# Designing a minibinder against a Bacillaceae HD domain-containing protein

The target was an HD domain-containing protein from Bacillaceae.

Target sequence: MSVIQKAISFAAKAHKNQYRKSTDIPYITHPFAVGMLLQEAKCTDAVVAAGILHDTIEDTSTTFEELTEHFGVQIANLVRVASEHDKSLPWSQRKQHTIDMLKDAN

Starting binder: QSLMEKIKELYKEFMEKIRKKAKKNKDDPKVIEKIFIVLVFFGKFVYDVQEGDKEYSFEEEVKYLEQLLQ

This is the structural model for those sequences.
């Protein structure tokens, strides 16, 4: 089973009883759409898988260690980078934190 | 012009910028991380618009995504 297929299965299970607000549409449709964007951008299968998994740490009981065991440290690190670390902060501060985190790359 | 039409135009513009940056820097893990984060956050923005959950400014979101991609 491909890493993308494994990520879909894992994320669908992790988001099982989650739905889009005020609907019966499963939440997994959002991470799946993110994976489609990454695939259209010609990202590697590992990066696409990380996109499909991107909300598992933030919105489920999934841990970084669990993702590392199932998908390896590279995918787990991408998911952790995408996770918002302190949701108690105002929106502007969370956005600036992400900008600052990424500034060291060209 | 509707918000969804603006989002479709933004999508096309950002995908071109992302493809150029990826081609120029294809093996740089920091650039790959930037592209990943930009596309994840673009997807979150589209999701938030579809949900109607929060106040949004299209112009501020475009500015934010551009800063992430720099």
């Amino acid at each position: 089973m491909s890493v993308i297929q494994k990520a879909i299965s894992f994320a669908a299970k992790a988001h099982k009883n989650q739905y889009r607000k005020s609907t019966d549409i499963p939440y997994i449709t959002h991470p799946f759409a993110v994976g489609m964007l990454l695939q259209e951008a010609k990202c590697t299968d590992a990066v696409v898988a990380a996109g499909i998994l991107h909300d598992t740490i933030e919105d489920t009981s999934t841990t970084f260690e669990e993702l590392t065991e199932h998908f390896g440290v590279q995918i787990a690190n991408l998911v952790r980078v995408a996770s918002e670390h302190d949701k108690s902060l105002p929106w502007s501060q969370r956005k600036q934190h992400t900008i600052d985190m990424l500034k060291d790359a060209n | 012009q509707s918000l969804m039409e603006k989002i479709k135009e933004l999508y096309k513009e950002f995908m071109e910028k992302i493809r150029k940056k990826a081609k120029k820097n294809k093996d740089d893990p920091k650039v790959i991380e930037k592209i990943f984060i930009v596309l994840v956050f673009f997807g979150k923005f589209v999701y938030d618009v579809q949900e109607g959950d929060k106040e949004y400014s299209f112009e501020e979101e475009v500015k934010y995504l551009e800063q992430l991609l720099q």

All structures and effects on binding described here were computed, not measured in a laboratory.

## 1. Y11→M and L39→Y

Y11→M and L39→Y were predicted to strongly disfavor binding, so the starting design remained the current lead. In binder helix 1, Y11 had rested against target L37 and hydrogen-bonded to target E40, whereas methionine only grazed L37. In helix 2, Y39 extended the leucine's contact with target L38 to L37 and A41. Binder M15 and R19 also lost target E40, suggesting that helix 1 had loosened.

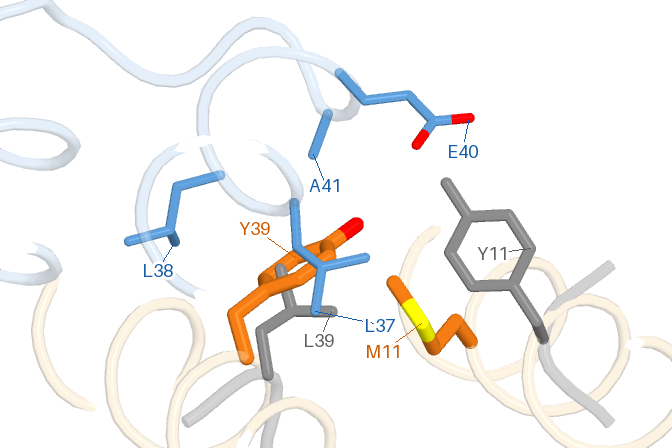
L39→Y and Y11→M, with old side chains in gray, new ones in orange, and target L37, L38, E40 and A41 in blue. In every panel, a dashed line is a polar contact in that particular model; the text counts only contacts that most of the models share.

## 2. I18→V, E61→V and Q70→D

Modelled with I18→V, E61→V and Q70→D, the binder looked neither better nor worse than the current lead and was set aside. Position 61, in helix 3, traded a salt bridge with target K95 for packing against W91. The other two positions had little contact before or after. The binder shifted, and its gains and losses may have cancelled.

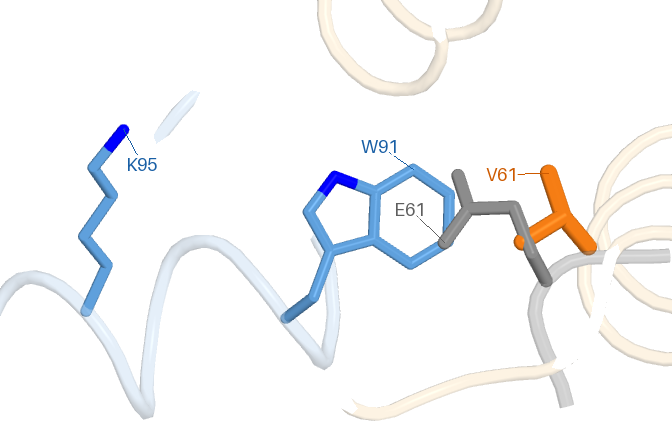
E61→V beside target W91 and K95.

## 3. K21→Q, L39→F and Y64→H

The complex bearing K21→Q, L39→F and Y64→H was predicted to be far looser than with the current lead. Binder K21 had hydrogen-bonded to the backbone of target N106, while binder L39 and Y64 had met target L38 and K95/I99, respectively. The mutant could not be placed reliably, so its contacts offered no explanation.

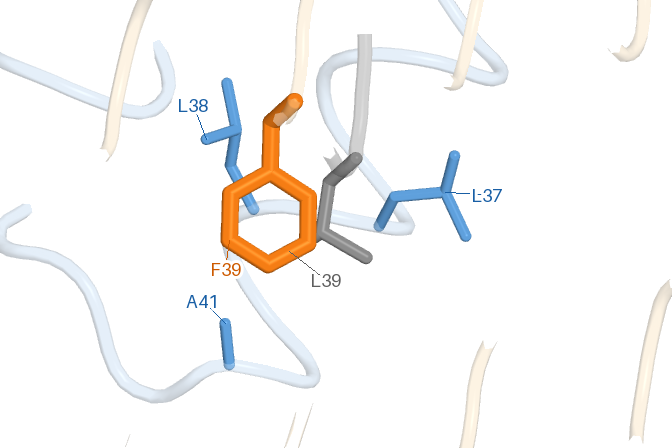
L39→F beside target L37, L38 and A41.

## 4. Y11→I, F36→V and V40→I

The mutant with Y11→I, F36→V and V40→I was classed as greatly reducing predicted affinity. Binder F36 had filled a hydrophobic pocket lined by target L38, V47, A50, G51, L78 and A82, and binder V40 had lain against target V34 and H54. Valine may have been too small for that pocket, but no dependable arrangement emerged, and the other changes could also have contributed.

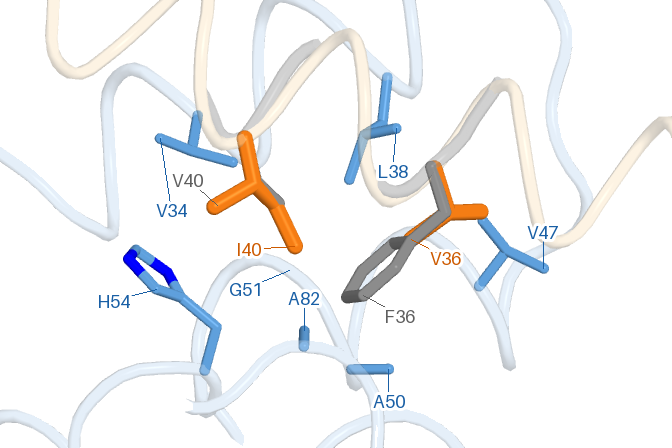
F36→V and V40→I among target V34, L38, V47, A50, H54 and A82.

## 5. Q50→A, Q67→E and L68→M

Carrying Q50→A, Q67→E and L68→M, the computed complex appeared far less stable than the current lead's. Alanine could not keep binder Q50's hydrogen bond to target R20. In helix 3, position 67 left target I99 and only brushed K103, while position 68 kept target I99 but lost T98 and L102. The cost could not be assigned to one change.

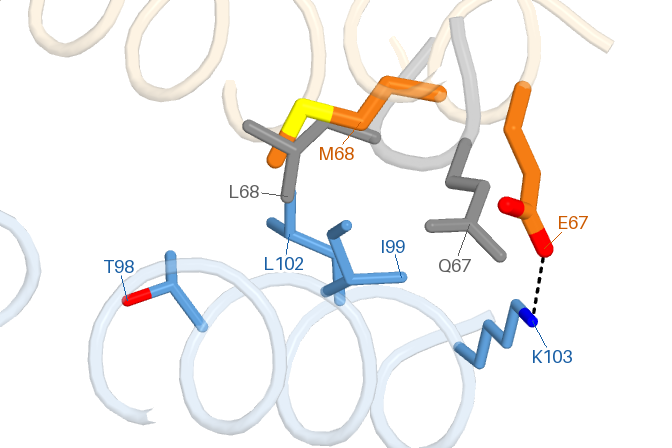
L68→M and Q67→E near target T98, I99, L102 and K103.

## 6. F36→Y, F41→N and Y56→R

The F36→Y, F41→N and Y56→R mutant was predicted to bind more tightly and became the current lead. Binder Y36 kept the pocket contacts and added a hydrogen bond to the backbone of target A50, which plausibly offset the cost of burying a hydroxyl. Position 41 gave up target T98. Binder R56, in a loop, settled against target W91, as did binder E55 and E60, and E55 formed a salt bridge with target R94. Either region could have supplied the gain.

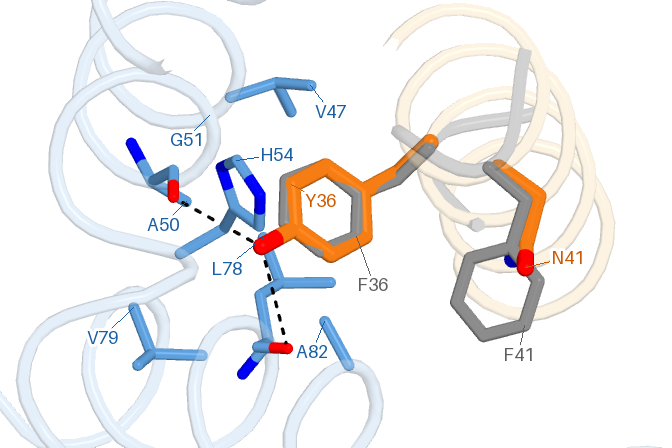
F36→Y and F41→N with target V47, A50, G51, H54, L78 and A82.

## 7. Y36→V, E51→Y and Y64→W

Y36→V, E51→Y and Y64→W weighed heavily against predicted binding. Binder V36 hardly reached the pocket walls and lacked the hydrogen bond, again suggesting that the site needed a large ring. Position 51 exchanged its salt bridge with target R20 and its backbone bond to target K21 for packing against T23 and I25. Binder W64 stayed on target K95 and I99 but left W91.

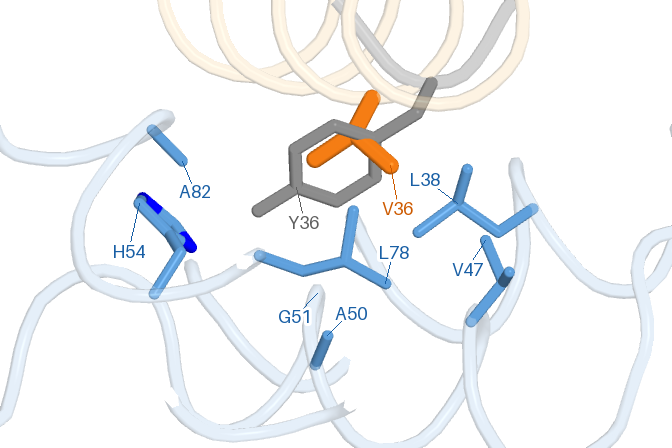
Y36→V among target L38, V47, A50, L78 and A82.

## 8. A22→M and E33→W

The A22→M and E33→W mutant looked about as good as the current lead in the prediction and was not kept. Binder M22 newly reached target C43, and binder W33 spread over target N77, L78, V81 and A105. Binder Y36 lost its hydrogen bond, however, which may have offset the added packing.

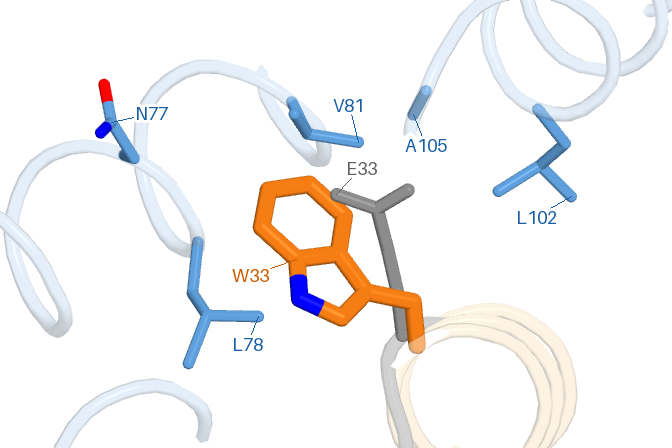
E33→W beside target N77, L78, V81, L102 and A105.

## 9. I18→T, F42→M and E61→W

With I18→T, F42→M and E61→W, the complex was expected to be much looser than with the current lead. Binder F42 had leaned on target L37, which methionine only skimmed. Binder T18 scarcely met the target, and W61 found no lasting partner. Binder E55 and E60 both left target W91, and the salt bridge to R94 broke, so the damage may have extended beyond the changed residues.

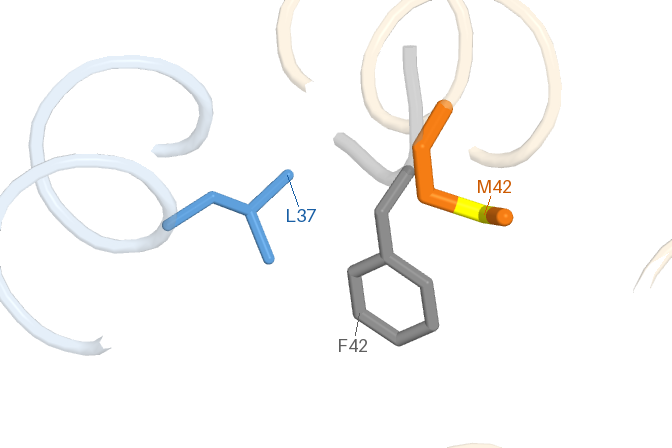
F42→M next to target L37.

## 10. I18→L, E33→L and L39→T

The I18→L, E33→L and L39→T mutant was predicted to be affinity-reducing. The binder sat differently, with its L33 against target V47, A50 and L78, part of the pocket that had housed binder Y36. The smaller, polar T39 lost the leucine's packing with target L38, and binder position 18 stayed out of contact. The new placement obscured individual effects.

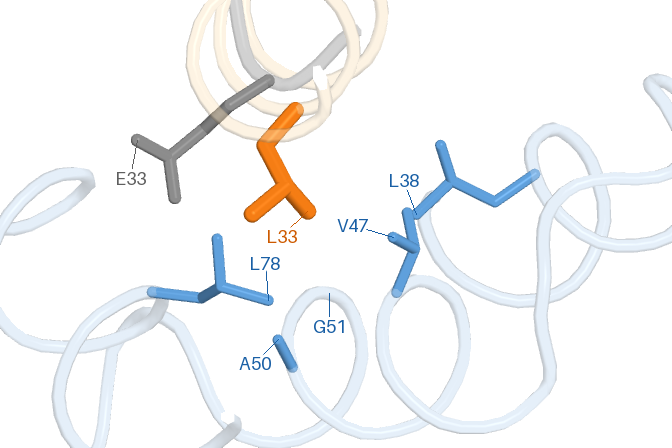
E33→L near target L38, V47, A50, G51 and L78, with the old binder overlaid on the new pose.

## 11. K44→Q and Q50→E

With K44→Q and Q50→E in helix 2, the modelled complex appeared more stable, and this mutant became the current lead. Position 44 gave up a salt bridge with target E58 and a backbone bond to A82 for a hydrogen bond to target H30. Binder E50 turned a hydrogen bond with target R20 into a salt bridge, a natural match for arginine's positive charge. Binder N41 also gained a hydrogen bond to target K95. Neither change was tested alone.

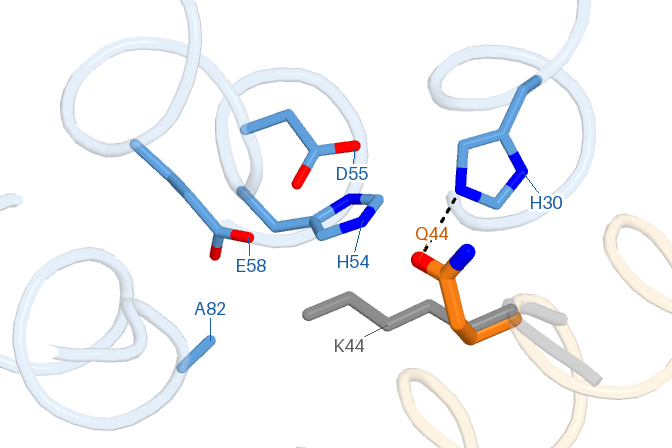
K44→Q among target H30, H54, D55, E58 and A82.

## 12. Q44→L and E61→Q

The Q44→L and E61→Q mutant was computed to bind less tightly than the current lead. Binder L44 touched target H30 but could not hydrogen-bond to it, and position 61 lost its faint contact with target W91. Binder N41 also released target K95, and binder E55 left target W91 and R94, so the cost may have been partly indirect.

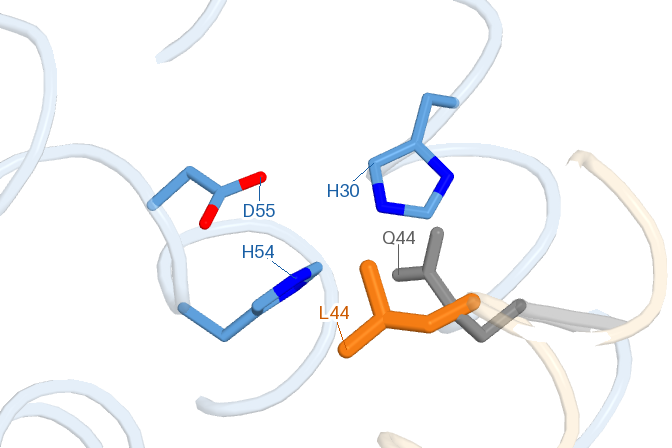
Q44→L beside target H30, H54 and D55.

## 13. E50→K, E61→K and L68→A

E50→K, E61→K and L68→A strongly disfavored binding in the prediction. None of the new side chains held a lasting contact. Reversing the charge at position 50 removed the salt bridge with target R20 and probably introduced repulsion. Binder L68 had only grazed the target in the current lead, making its shortening a less obvious cause.

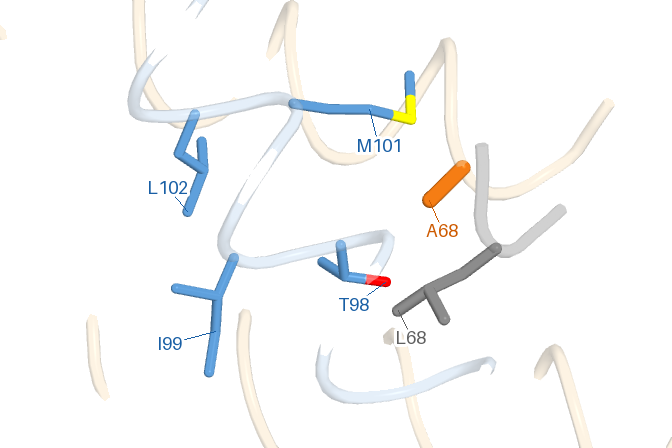
L68→A near target T98, I99, M101 and L102.

## 14. L39→M, Y47→E and Y64→D

As modelled, the L39→M, Y47→E and Y64→D mutant looked like a worse binder than the current lead. Binder E47 formed a salt bridge with target R20 but lost Y27, and binder D64 abandoned target W91, K95 and I99. Binder M39 kept target L38 and added L37, and the whole binder shifted. Short acidic side chains probably could not replace the rings' broad packing.

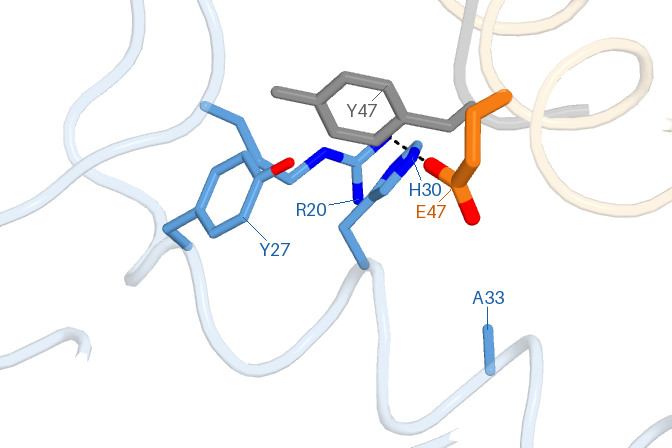
Y47→E beside target R20, Y27, H30 and A33.

## 15. R19→Q, E33→K and Y47→M

The complex bearing R19→Q, E33→K and Y47→M was predicted to be about as tight as with the current lead, which was retained. Binder Q19 hydrogen-bonded to the backbone of target E40 and met A41. Despite its reversed charge, binder K33 kept target V81 and L102. Binder M47 preserved the tyrosine's contacts with target R20, Y27 and H30, suggesting that packing mattered more there than aromaticity.

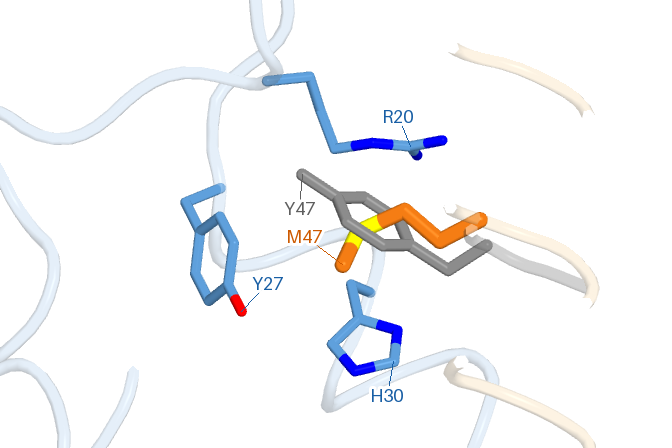
Y47→M beside target R20, Y27 and H30.

## 16. K30→M, E55→R and L68→F

The K30→M, E55→R and L68→F mutant was classed as neutral for predicted affinity and was not carried forward. Position 30 lost its hydrogen bond to the backbone of target A105, position 55 kept target W91 but lost the salt bridge to R94, and binder F68 made no sustained contact. The lost interactions seemed dispensable, although new helix 1 packing may have compensated.

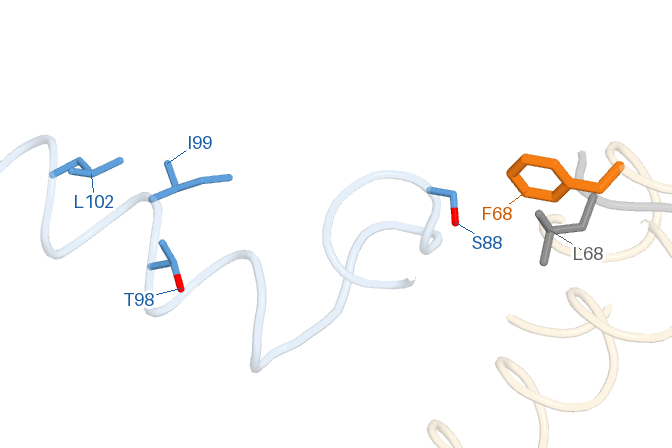
L68→F with target S88, T98, I99 and L102.

## 17. E51→D, R56→A and Y64→F

Carrying E51→D, R56→A and Y64→F, the modelled complex appeared as stable as the current lead's, and the changes were dropped. Binder D51 maintained the salt bridge with target R20, and binder A56 still touched target W91. Binder F64 kept the tyrosine's packing and added target T98, implying that the hydroxyl was not essential.

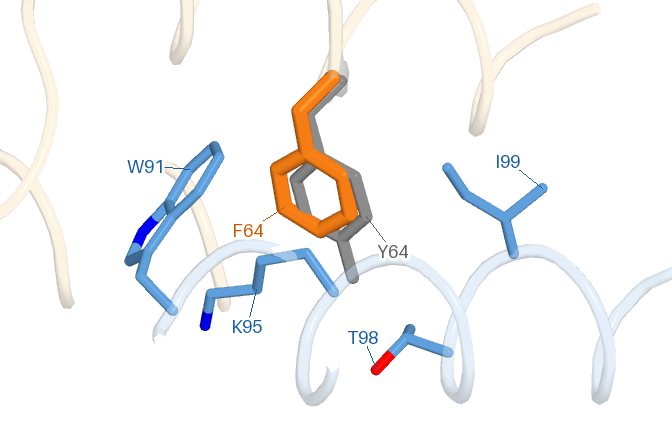
Y64→F among target W91, K95, T98 and I99.

## 18. R19→Q, A22→L and R56→Q

The R19→Q, A22→L and R56→Q mutant was predicted to bind more tightly and became the current lead. Where arginine had only brushed target E40, binder Q19 hydrogen-bonded to its backbone and rested on target A41. Binder L22 reached target K42 and C43, which alanine had not, and binder Q56 added a hydrogen bond to target W91. R19→Q and a larger residue at position 22 had each appeared in neutral mutants, so no single change could be credited.

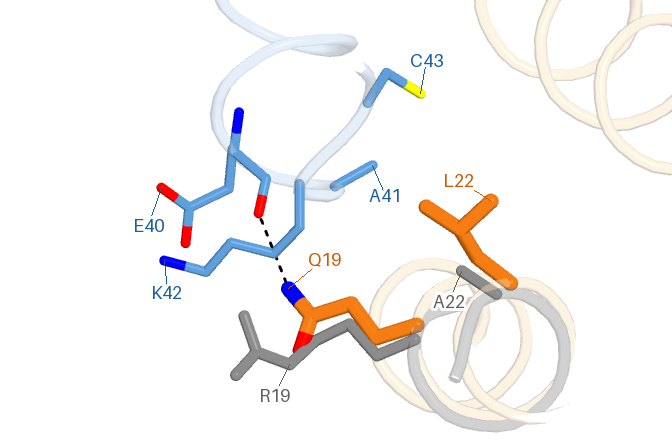
R19→Q and A22→L beside target E40, A41, K42 and C43.

## The final design

Mutant 18 was the best overall, predicted to bind far better than the starting design and with a confidently modelled interface. It carried R19→Q, A22→L, F36→Y, F41→N, K44→Q, Q50→E and Y56→Q, the last by way of arginine.

Final binder: QSLMEKIKELYKEFMEKIQKKLKKNKDDPKVIEKIYIVLVNFGQFVYDVEEGDKEQSFEEEVKYLEQLLQ

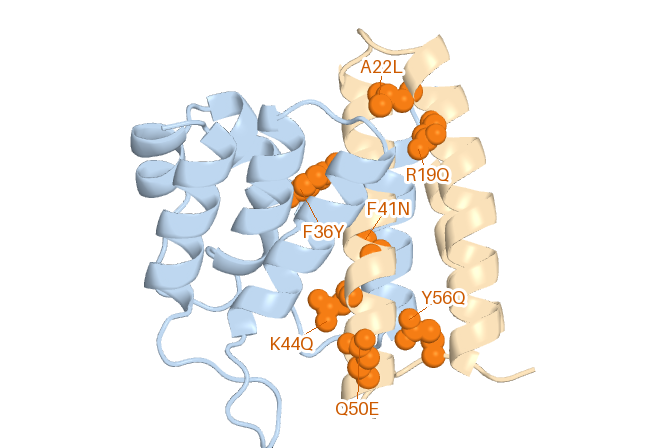
The whole final complex, with the target in pale blue, the binder in pale orange and side chains that differ from the start as orange spheres.

## What the predictions favored

Because changes always came in groups, these preferences are inferences. Binder helix 2 carried the core of the interface. The predictions favored an aromatic ring at position 36, with tyrosine both filling the target pocket and bonding to its backbone. They also favored acidic residues at 50 and 51 facing target R20, tyrosine or methionine at 47 against target Y27 and H30, and polar amides at 41 and 44.

On one flank, binder positions 55, 56 and 60 and a ring at 64 gathered around target W91. On the other, binder Y11, M15, Q19, L22 and F42 lay along the target stretch from L37 to C43, mostly through nonpolar packing.

The binder changes to avoid, as seen in mutants with weaker predicted binding, were valine at 36, alanine or lysine at 50, tyrosine at 51, leucine at 44, acidic residues at 47 or 64, and replacements for Y11, L39 or F42.